# Nanobody design against a Terriglobus DUF4136 protein

The target is a DUF4136 domain-containing protein from Terriglobus.

Target sequence: MRYPLNSKLALASTLSVLLFAATAGAQTPEPPAAPLPAALTSATKLFIGNAGDQENADCLRAYNSFYQGIGALSRFQLVADPNAADLVLELHYEISPGQSIASGQGSGGFRQFRVVLQDPHSHIVLWSLTERTNYAVRQKNRDKNLDETIAALVKDFDSLVSPQPVPPKNKSIIRH

Starting nanobody, numbered sequentially along the chain: EVQLVESGGGLVQAGGSLRLSCVASGIDFERALMAWYRQPPGNERDWVATIFREQSLYADSVKGRFTVSRDNAKNTLYLQMNSLEPEDTATYYCWDRKNGIWGQGTLVTVSS

A model of the two together, with the target as the first chain:
Amino acid sequence: MRYPLNSKLALASTLSVLLFAATAGAQTPEPPAAPLPAALTSATKLFIGNAGDQENADCLRAYNSFYQGIGALSRFQLVADPNAADLVLELHYEISPGQSIASGQGSGGFRQFRVVLQDPHSHIVLWSLTERTNYAVRQKNRDKNLDETIAALVKDFDSLVSPQPVPPKNKSIIRH
Amino acid sequence: EVQLVESGGGLVQAGGSLRLSCVASGIDFERALMAWYRQPPGNERDWVATIFREQSLYADSVKGRFTVSRDNAKNTLYLQMNSLEPEDTATYYCWDRKNGIWGQGTLVTVSS
Repeated sequence: MRYPLNSKLALASTLSVLLFAATAGAQTPEPPAAPLPAALTSATKLFIGNAGDQENADCLRAYNSFYQGIGALSRFQLVADPNAADLVLELHYEISPGQSIASGQGSGGFRQFRVVLQDPHSHIVLWSLTERTNYAVRQKNRDKNLDETIAALVKDFDSLVSPQPVPPKNKSIIRH
Repeated sequence: EVQLVESGGGLVQAGGSLRLSCVASGIDFERALMAWYRQPPGNERDWVATIFREQSLYADSVKGRFTVSRDNAKNTLYLQMNSLEPEDTATYYCWDRKNGIWGQGTLVTVSS
């Protein structure tokens, strides 16, 4: 029985070798970016869900605008099944009602959209993005406000998950 | 020109509190991903906290004791440090991800 050799192979400090390979990688990059969950910066497959009232035209417009805006970033594959995704983006519409305070004057309520970024496997919330929106009585103005709010959310997402925590290798930088 | 200037460091007894400030100029502060790092004497620079928009993330060693915040009107990032321990002694730096820049740092010394 030669599983002592397999113990030497299981001793196979391949784990130790892998650790040393990781240390080599850690020594090459720029100073560390602020720590973010790795799924936020490494995701390529996204599922985009609508947690809003699907019968509400404003919620449906916001969802469609968000879906189209994320798709326009061009570096993601949008998937129809959350189980196939690397990251789940779930769009919520939230209304915070006004509050009365002790002086008898209330604070006004507000409306906002929230994108909850989740790990599709663990369901852990990794990050949450919010943008306030103004309600408008006329549909044209409401559509404009919604579109601007959703564009801001797309820009927030793009900024958060930017691919540049590690600079690309450039031939002009290194020439020996 | 992009600049970050930290302040508010000093000598404090264990169990005490300090608030650090980082004044930023030349950046889109409201959409900046910013962080606090610290460098203990003779050691490498360690991540402390991250803030983007209205959400923050903390290193395990400071959770519940430190709070990062921002004032967009003043272009200022804050670090509120409570229940300070001697192990929190370090030079504290603010960092802007987009430009890859650091401030000059502010020294915090926590005595027992």

Nothing here is measured: every structure and every effect on binding is a model's prediction.

## 1. Q55→N and G100→R

Nanobody Q55, in CDR2, rests against target W127 and hydrogen-bonds to the backbone of S128. G100, in CDR3, makes no lasting contact.

The candidate scores above the starting nanobody and becomes the working design. In a shifted pose, N55 lies against W127 and S128 without that hydrogen bond. R100 forms a salt bridge with target E30, hydrogen-bonds to the P165 backbone and leans on P165 and P167. Bridging these loops plausibly helps, though neither swap is isolated.

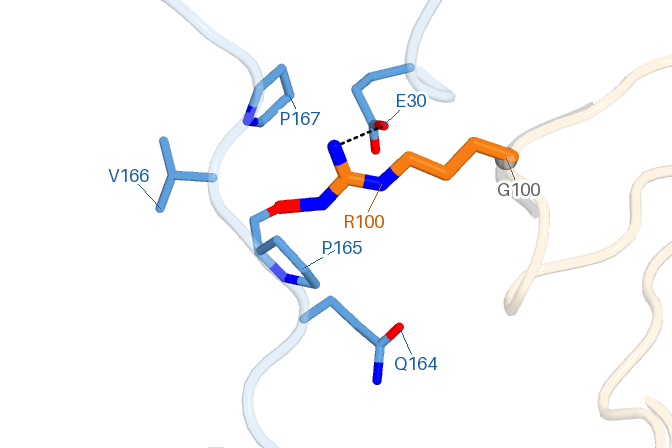
G100→R near target E30 and Q164–P167, with the old binder overlaid on the new pose (old side chain gray, new orange, target blue). Dashes in these pictures mark polar contacts in a single prediction; the description keeps to bonds found in a majority of the models.

## 2. S56→R and R100→G

S56, in CDR2, only grazes target W127, while R100 links E30 to the P165 loop.

This pair scores far below the working design, and the model cannot place it reliably. Glycine gives up the arginine's contacts, but the starting nanobody docks with G100, so the bulky, charged R56 may contribute too.

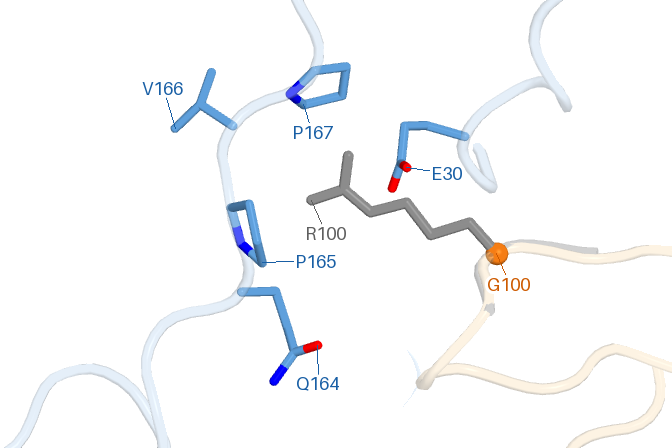
R100→G, overlaid on the earlier pose, beside target E30 and Q164–P167.

## 3. F52→L and W95→M

F52, in CDR2, sits between the target's strand residues W127 and L129 and its helix residues S159 and L160. W95, in CDR3, meets target P31.

The swaps are predicted to destabilize the complex severely, leaving no dependable pose. Both replace a flat aromatic ring with a smaller, more flexible side chain, which probably covers these surfaces less well.

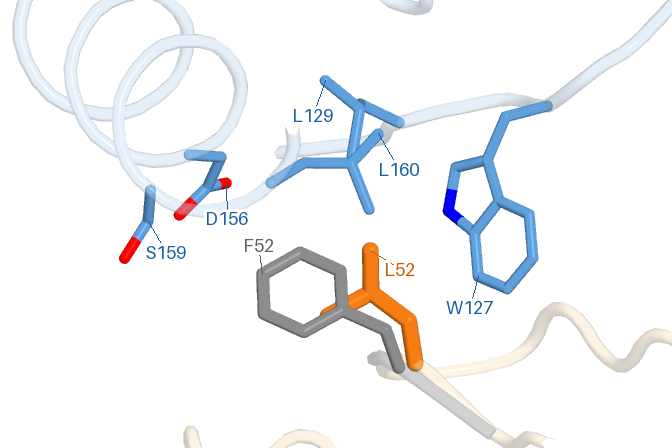
F52→L, overlaid on the earlier pose, among target W127, L129, S159 and L160.

## 4. F52→D and L57→P

F52 occupies its largely hydrophobic patch, and L57, also in CDR2, touches target P37 and W127.

Affinity is expected to fall sharply, and no clear binding mode emerges. Aspartate would bury a charge near target D156, while proline could distort the CDR2 backbone. Either might be enough.

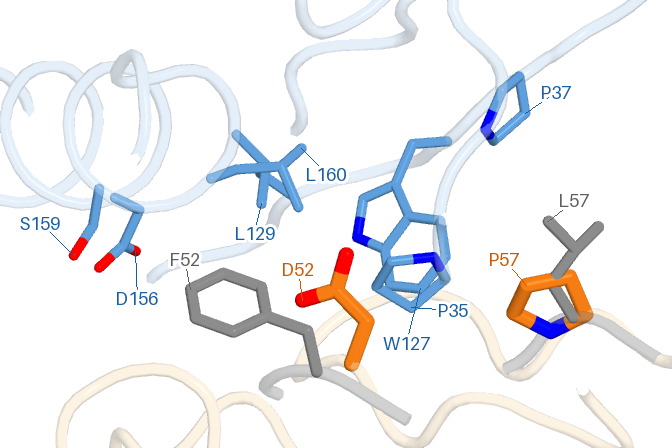
F52→D and L57→P, overlaid on the earlier pose, near target P37, W127, L129 and D156.

## 5. F52→Y and L57→Y

Here tyrosine replaces the same two nanobody residues, both of which contact target W127.

The candidate underperforms badly in silico, with its placement uncertain. Tyrosine keeps the ring at 52 but adds a hydroxyl that may lack room or a partner. At 57 it is considerably bulkier than leucine.

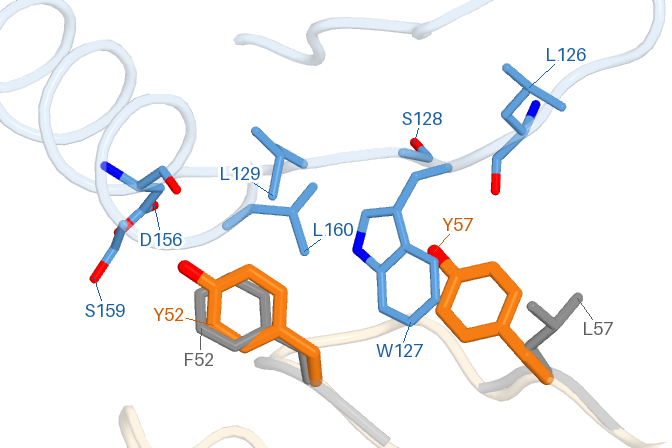
F52→Y and L57→Y, overlaid on the earlier pose, beside target L126–L129, S159 and L160.

## 6. F52→Y and S56→E

F52 spans the target's strand and helix, whereas S56 just brushes W127.

The result is far below the working design, again without a trustworthy pose. With L57 intact this time, suspicion of Y52 grows, although the new negative charge at 56 could also be responsible.

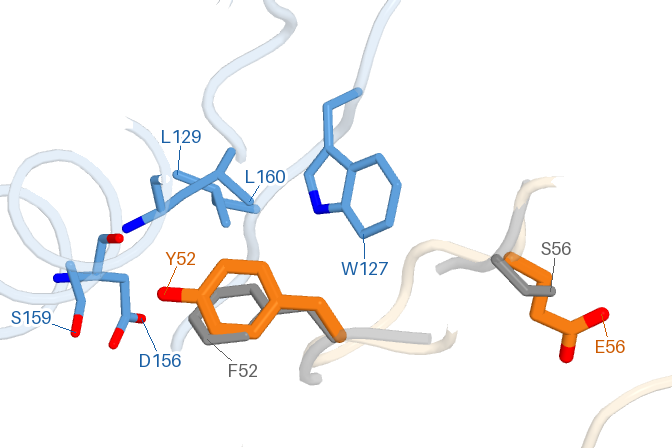
F52→Y and S56→E, overlaid on the earlier pose, near target W127, L129 and D156.

## 7. I51→L and R100→M

I51, in CDR2, has no persistent target contact. R100 pairs with target E30 and holds the P165 backbone.

A large loss of affinity is predicted, and the model settles on no pose. Methionine cannot make arginine's polar bonds, and L51 might disturb the support for neighboring F52. The contacts cannot separate these possibilities.

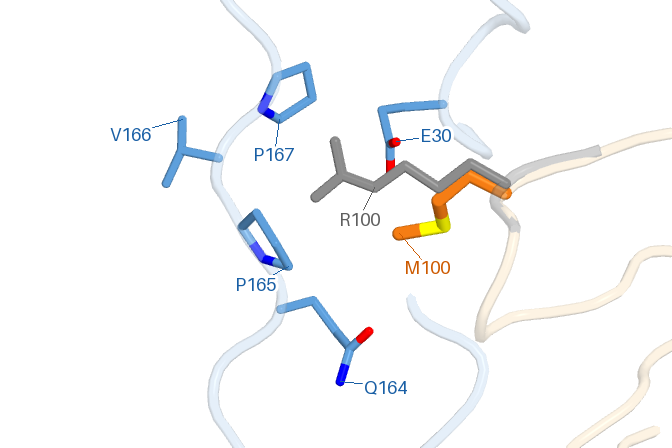
R100→M, overlaid on the earlier pose, beside target E30 and Q164–P167.

## 8. N55→Y and L57→F

N55 lies along target W127 and S128, and L57 touches W127 and P37.

Together the swaps are predicted to destabilize the complex greatly, and docking becomes unreliable. Two added rings may simply crowd the strand around W127.

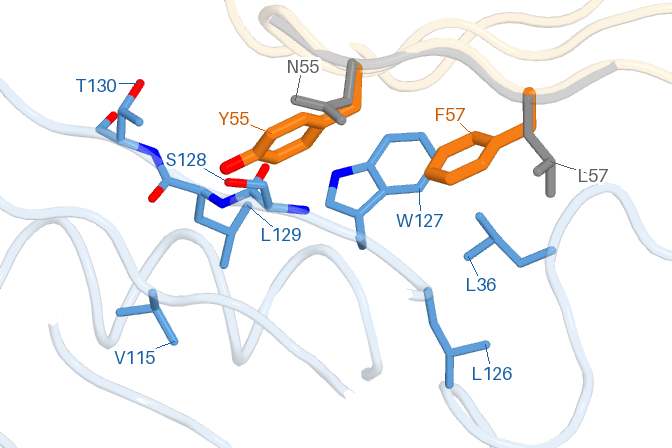
N55→Y and L57→F, overlaid on the earlier pose, near target L36 and L126–T130.

## 9. L57→Q and K98→R

L57 provides a nonpolar contact with target P37 and W127. K98, in CDR3, makes no regular contact.

This candidate scores far below the working design and has no convincing pose. The lysine swap is conservative, so the likelier cause is a polar amide placed against proline and tryptophan.

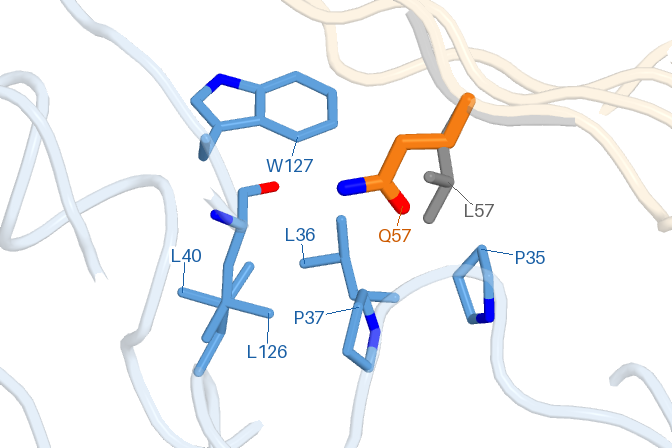
L57→Q, overlaid on the earlier pose, near target P35–P37 and W127.

## 10. R31→H and R53→K

In the current pose R31, in CDR1, makes no steady contact, while R53, in CDR2, forms a salt bridge with target E131.

The pair outperforms the working design in silico and takes its place. K53 bridges both E131 and D156 and lies against the latter; H31 remains free. Elsewhere, R100 gains a hydrogen bond to the Q164 backbone but stops leaning on P165, and nanobody E54 loses its hydrogen bond to target T130. Lysine may fit the acidic pair better, and histidine may ease repulsion near target K155.

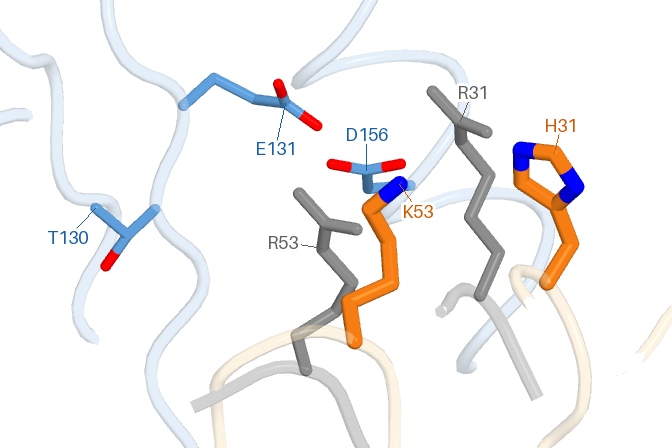
R53→K and R31→H, shown with target T130, E131 and D156.

## 11. L33→V and K98→R

L33, in CDR1, contacts target P35 and L36. K98 now skims Q164.

These swaps are expected to enhance affinity, and both join the working design. V33 touches L36 and L160, while R98 only brushes P165. Nanobody H31 now meets target K155. R97 trades hydrogen bonds to the S159 and L160 backbone for bonds to S162 and Q164, and R100 loses its bond to Q164. The smaller valine may let the nanobody settle differently against the helix, though the credit cannot be divided.

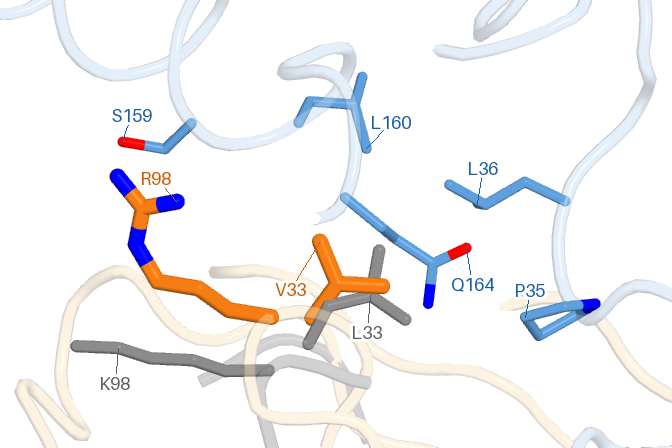
L33→V and K98→R, shown with target P35, L36, S159, L160 and Q164.

## 12. F52→N and R98→G

F52 now contacts target D156 as well as W127, L129, S159 and L160. R98 sits at the fringe, by P165.

The candidate underperforms by a wide margin in silico, with no credible pose. A small, polar asparagine probably leaves the patch unfilled, and glycine may loosen CDR3.

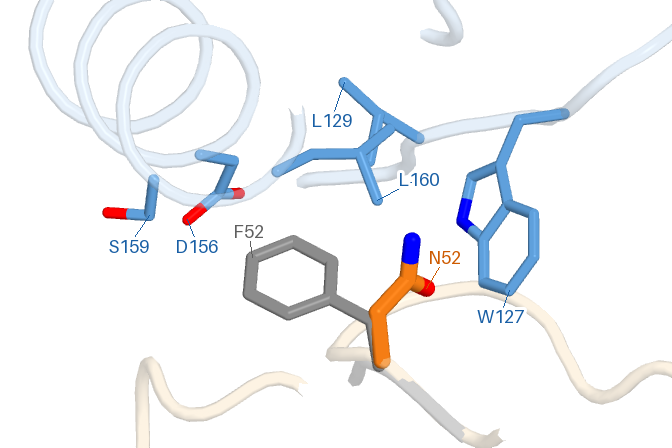
F52→N, overlaid on the earlier pose, among target W127, L129, D156, S159 and L160.

## 13. F52→L and N55→L

F52 fills the space between the target's strand and helix, and N55 rests on W127.

Predicted affinity drops steeply, and the model finds no reliable placement. Leucine is nonpolar, so that property alone may not suffice at 52, although L55 could share the blame.

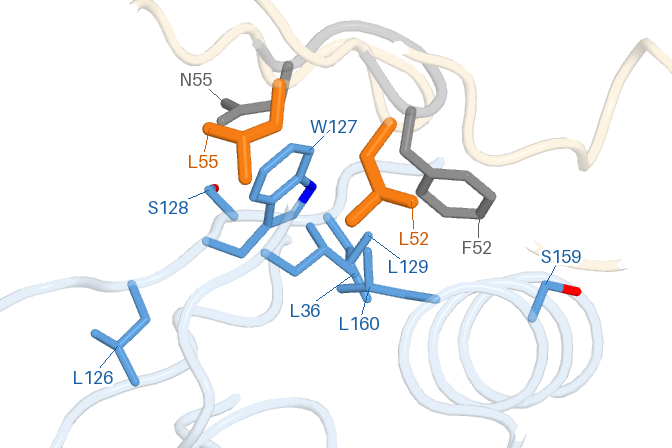
F52→L and N55→L, overlaid on the earlier pose, near target W127, L129, S159 and L160.

## 14. H31→R and R100→L

H31 lies against target K155. R100 pairs with E30, bonds to the P165 backbone and touches Q164 and P167.

The candidate scores below the working design and is set aside. In a shifted pose, R31 gains a salt bridge with D156 and contact with S159, but brings its positive charge close to K155. L100 touches Q164, P165 and P167 without arginine's polar bonds. Nanobody R97 and W102 also lose their hydrogen bonds to Q164 and P29, respectively. Repulsion and lost anchoring probably outweigh the new bridge.

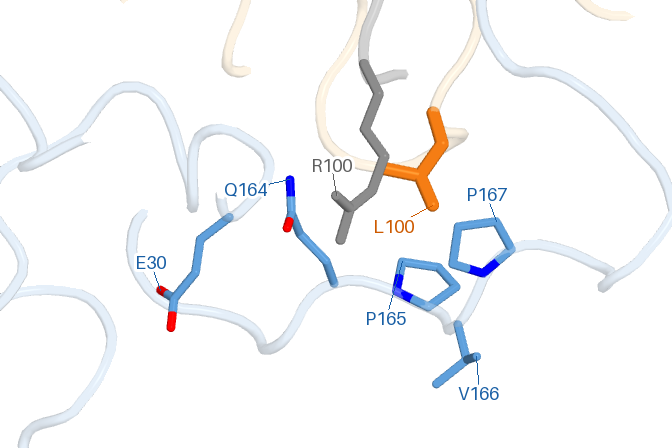
R100→L beside target E30 and Q164–P167.

## 15. F52→L and W95→F

F52 covers the patch around target W127 and L160, while W95 lies against P31 and P35.

The swaps are predicted to destabilize the complex markedly, and the pose is left unresolved. Keeping a ring at 95 does not rescue L52, which points again toward position 52, although phenylalanine may also cover the prolines less well.

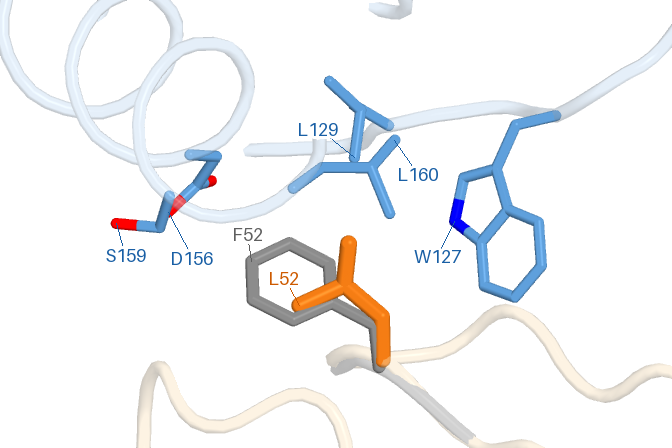
F52→L, overlaid on the earlier pose, among target W127, L129, D156, S159 and L160.

## What the target favors

The best design is candidate 11, which carries R31→H, L33→V, R53→K, Q55→N, K98→R and G100→R. It scores far above the starting nanobody, and its interface is modelled with confidence.

Final sequence: EVQLVESGGGLVQAGGSLRLSCVASGIDFEHAVMAWYRQPPGNERDWVATIFKENSLYADSVKGRFTVSRDNAKNTLYLQMNSLEPEDTATYYCWDRRNRIWGQGTLVTVSS

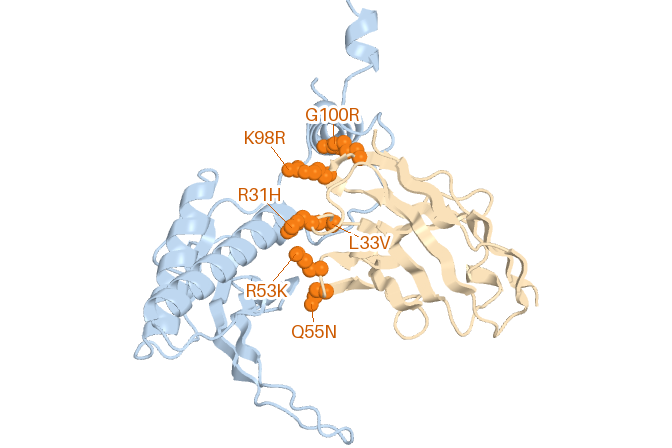
The final complex, with the target pale blue, the nanobody pale orange and the changed side chains as orange spheres.

The predictions favor a hydrophobic center: nanobody F52 between the target's W127 strand and L160 helix, L57 against P37 and W127, and a compact V33 against L36 and L160. Every candidate that replaces F52 or L57 fares far worse, though always with a second swap present.

The target's proline-rich P29–P37 loop is met by the nanobody's aromatic Y37, W47 and W95, along with W102, and Y37, T50 and W102 hydrogen-bond to its backbone. Around this center, the predictions favor positive charges with acidic partners: K53 for target E131 and D156, and R100 for E30. R97 and R100 also hold the backbone of the S162–P167 loop.

They argue against smaller or more polar residues at 52, rings, proline or glutamine at 57, and a smaller side chain at 95. More tentatively, they disfavor bulk or charge at 55 and 56, an uncharged residue at 100, and arginine at 31 beside target K155.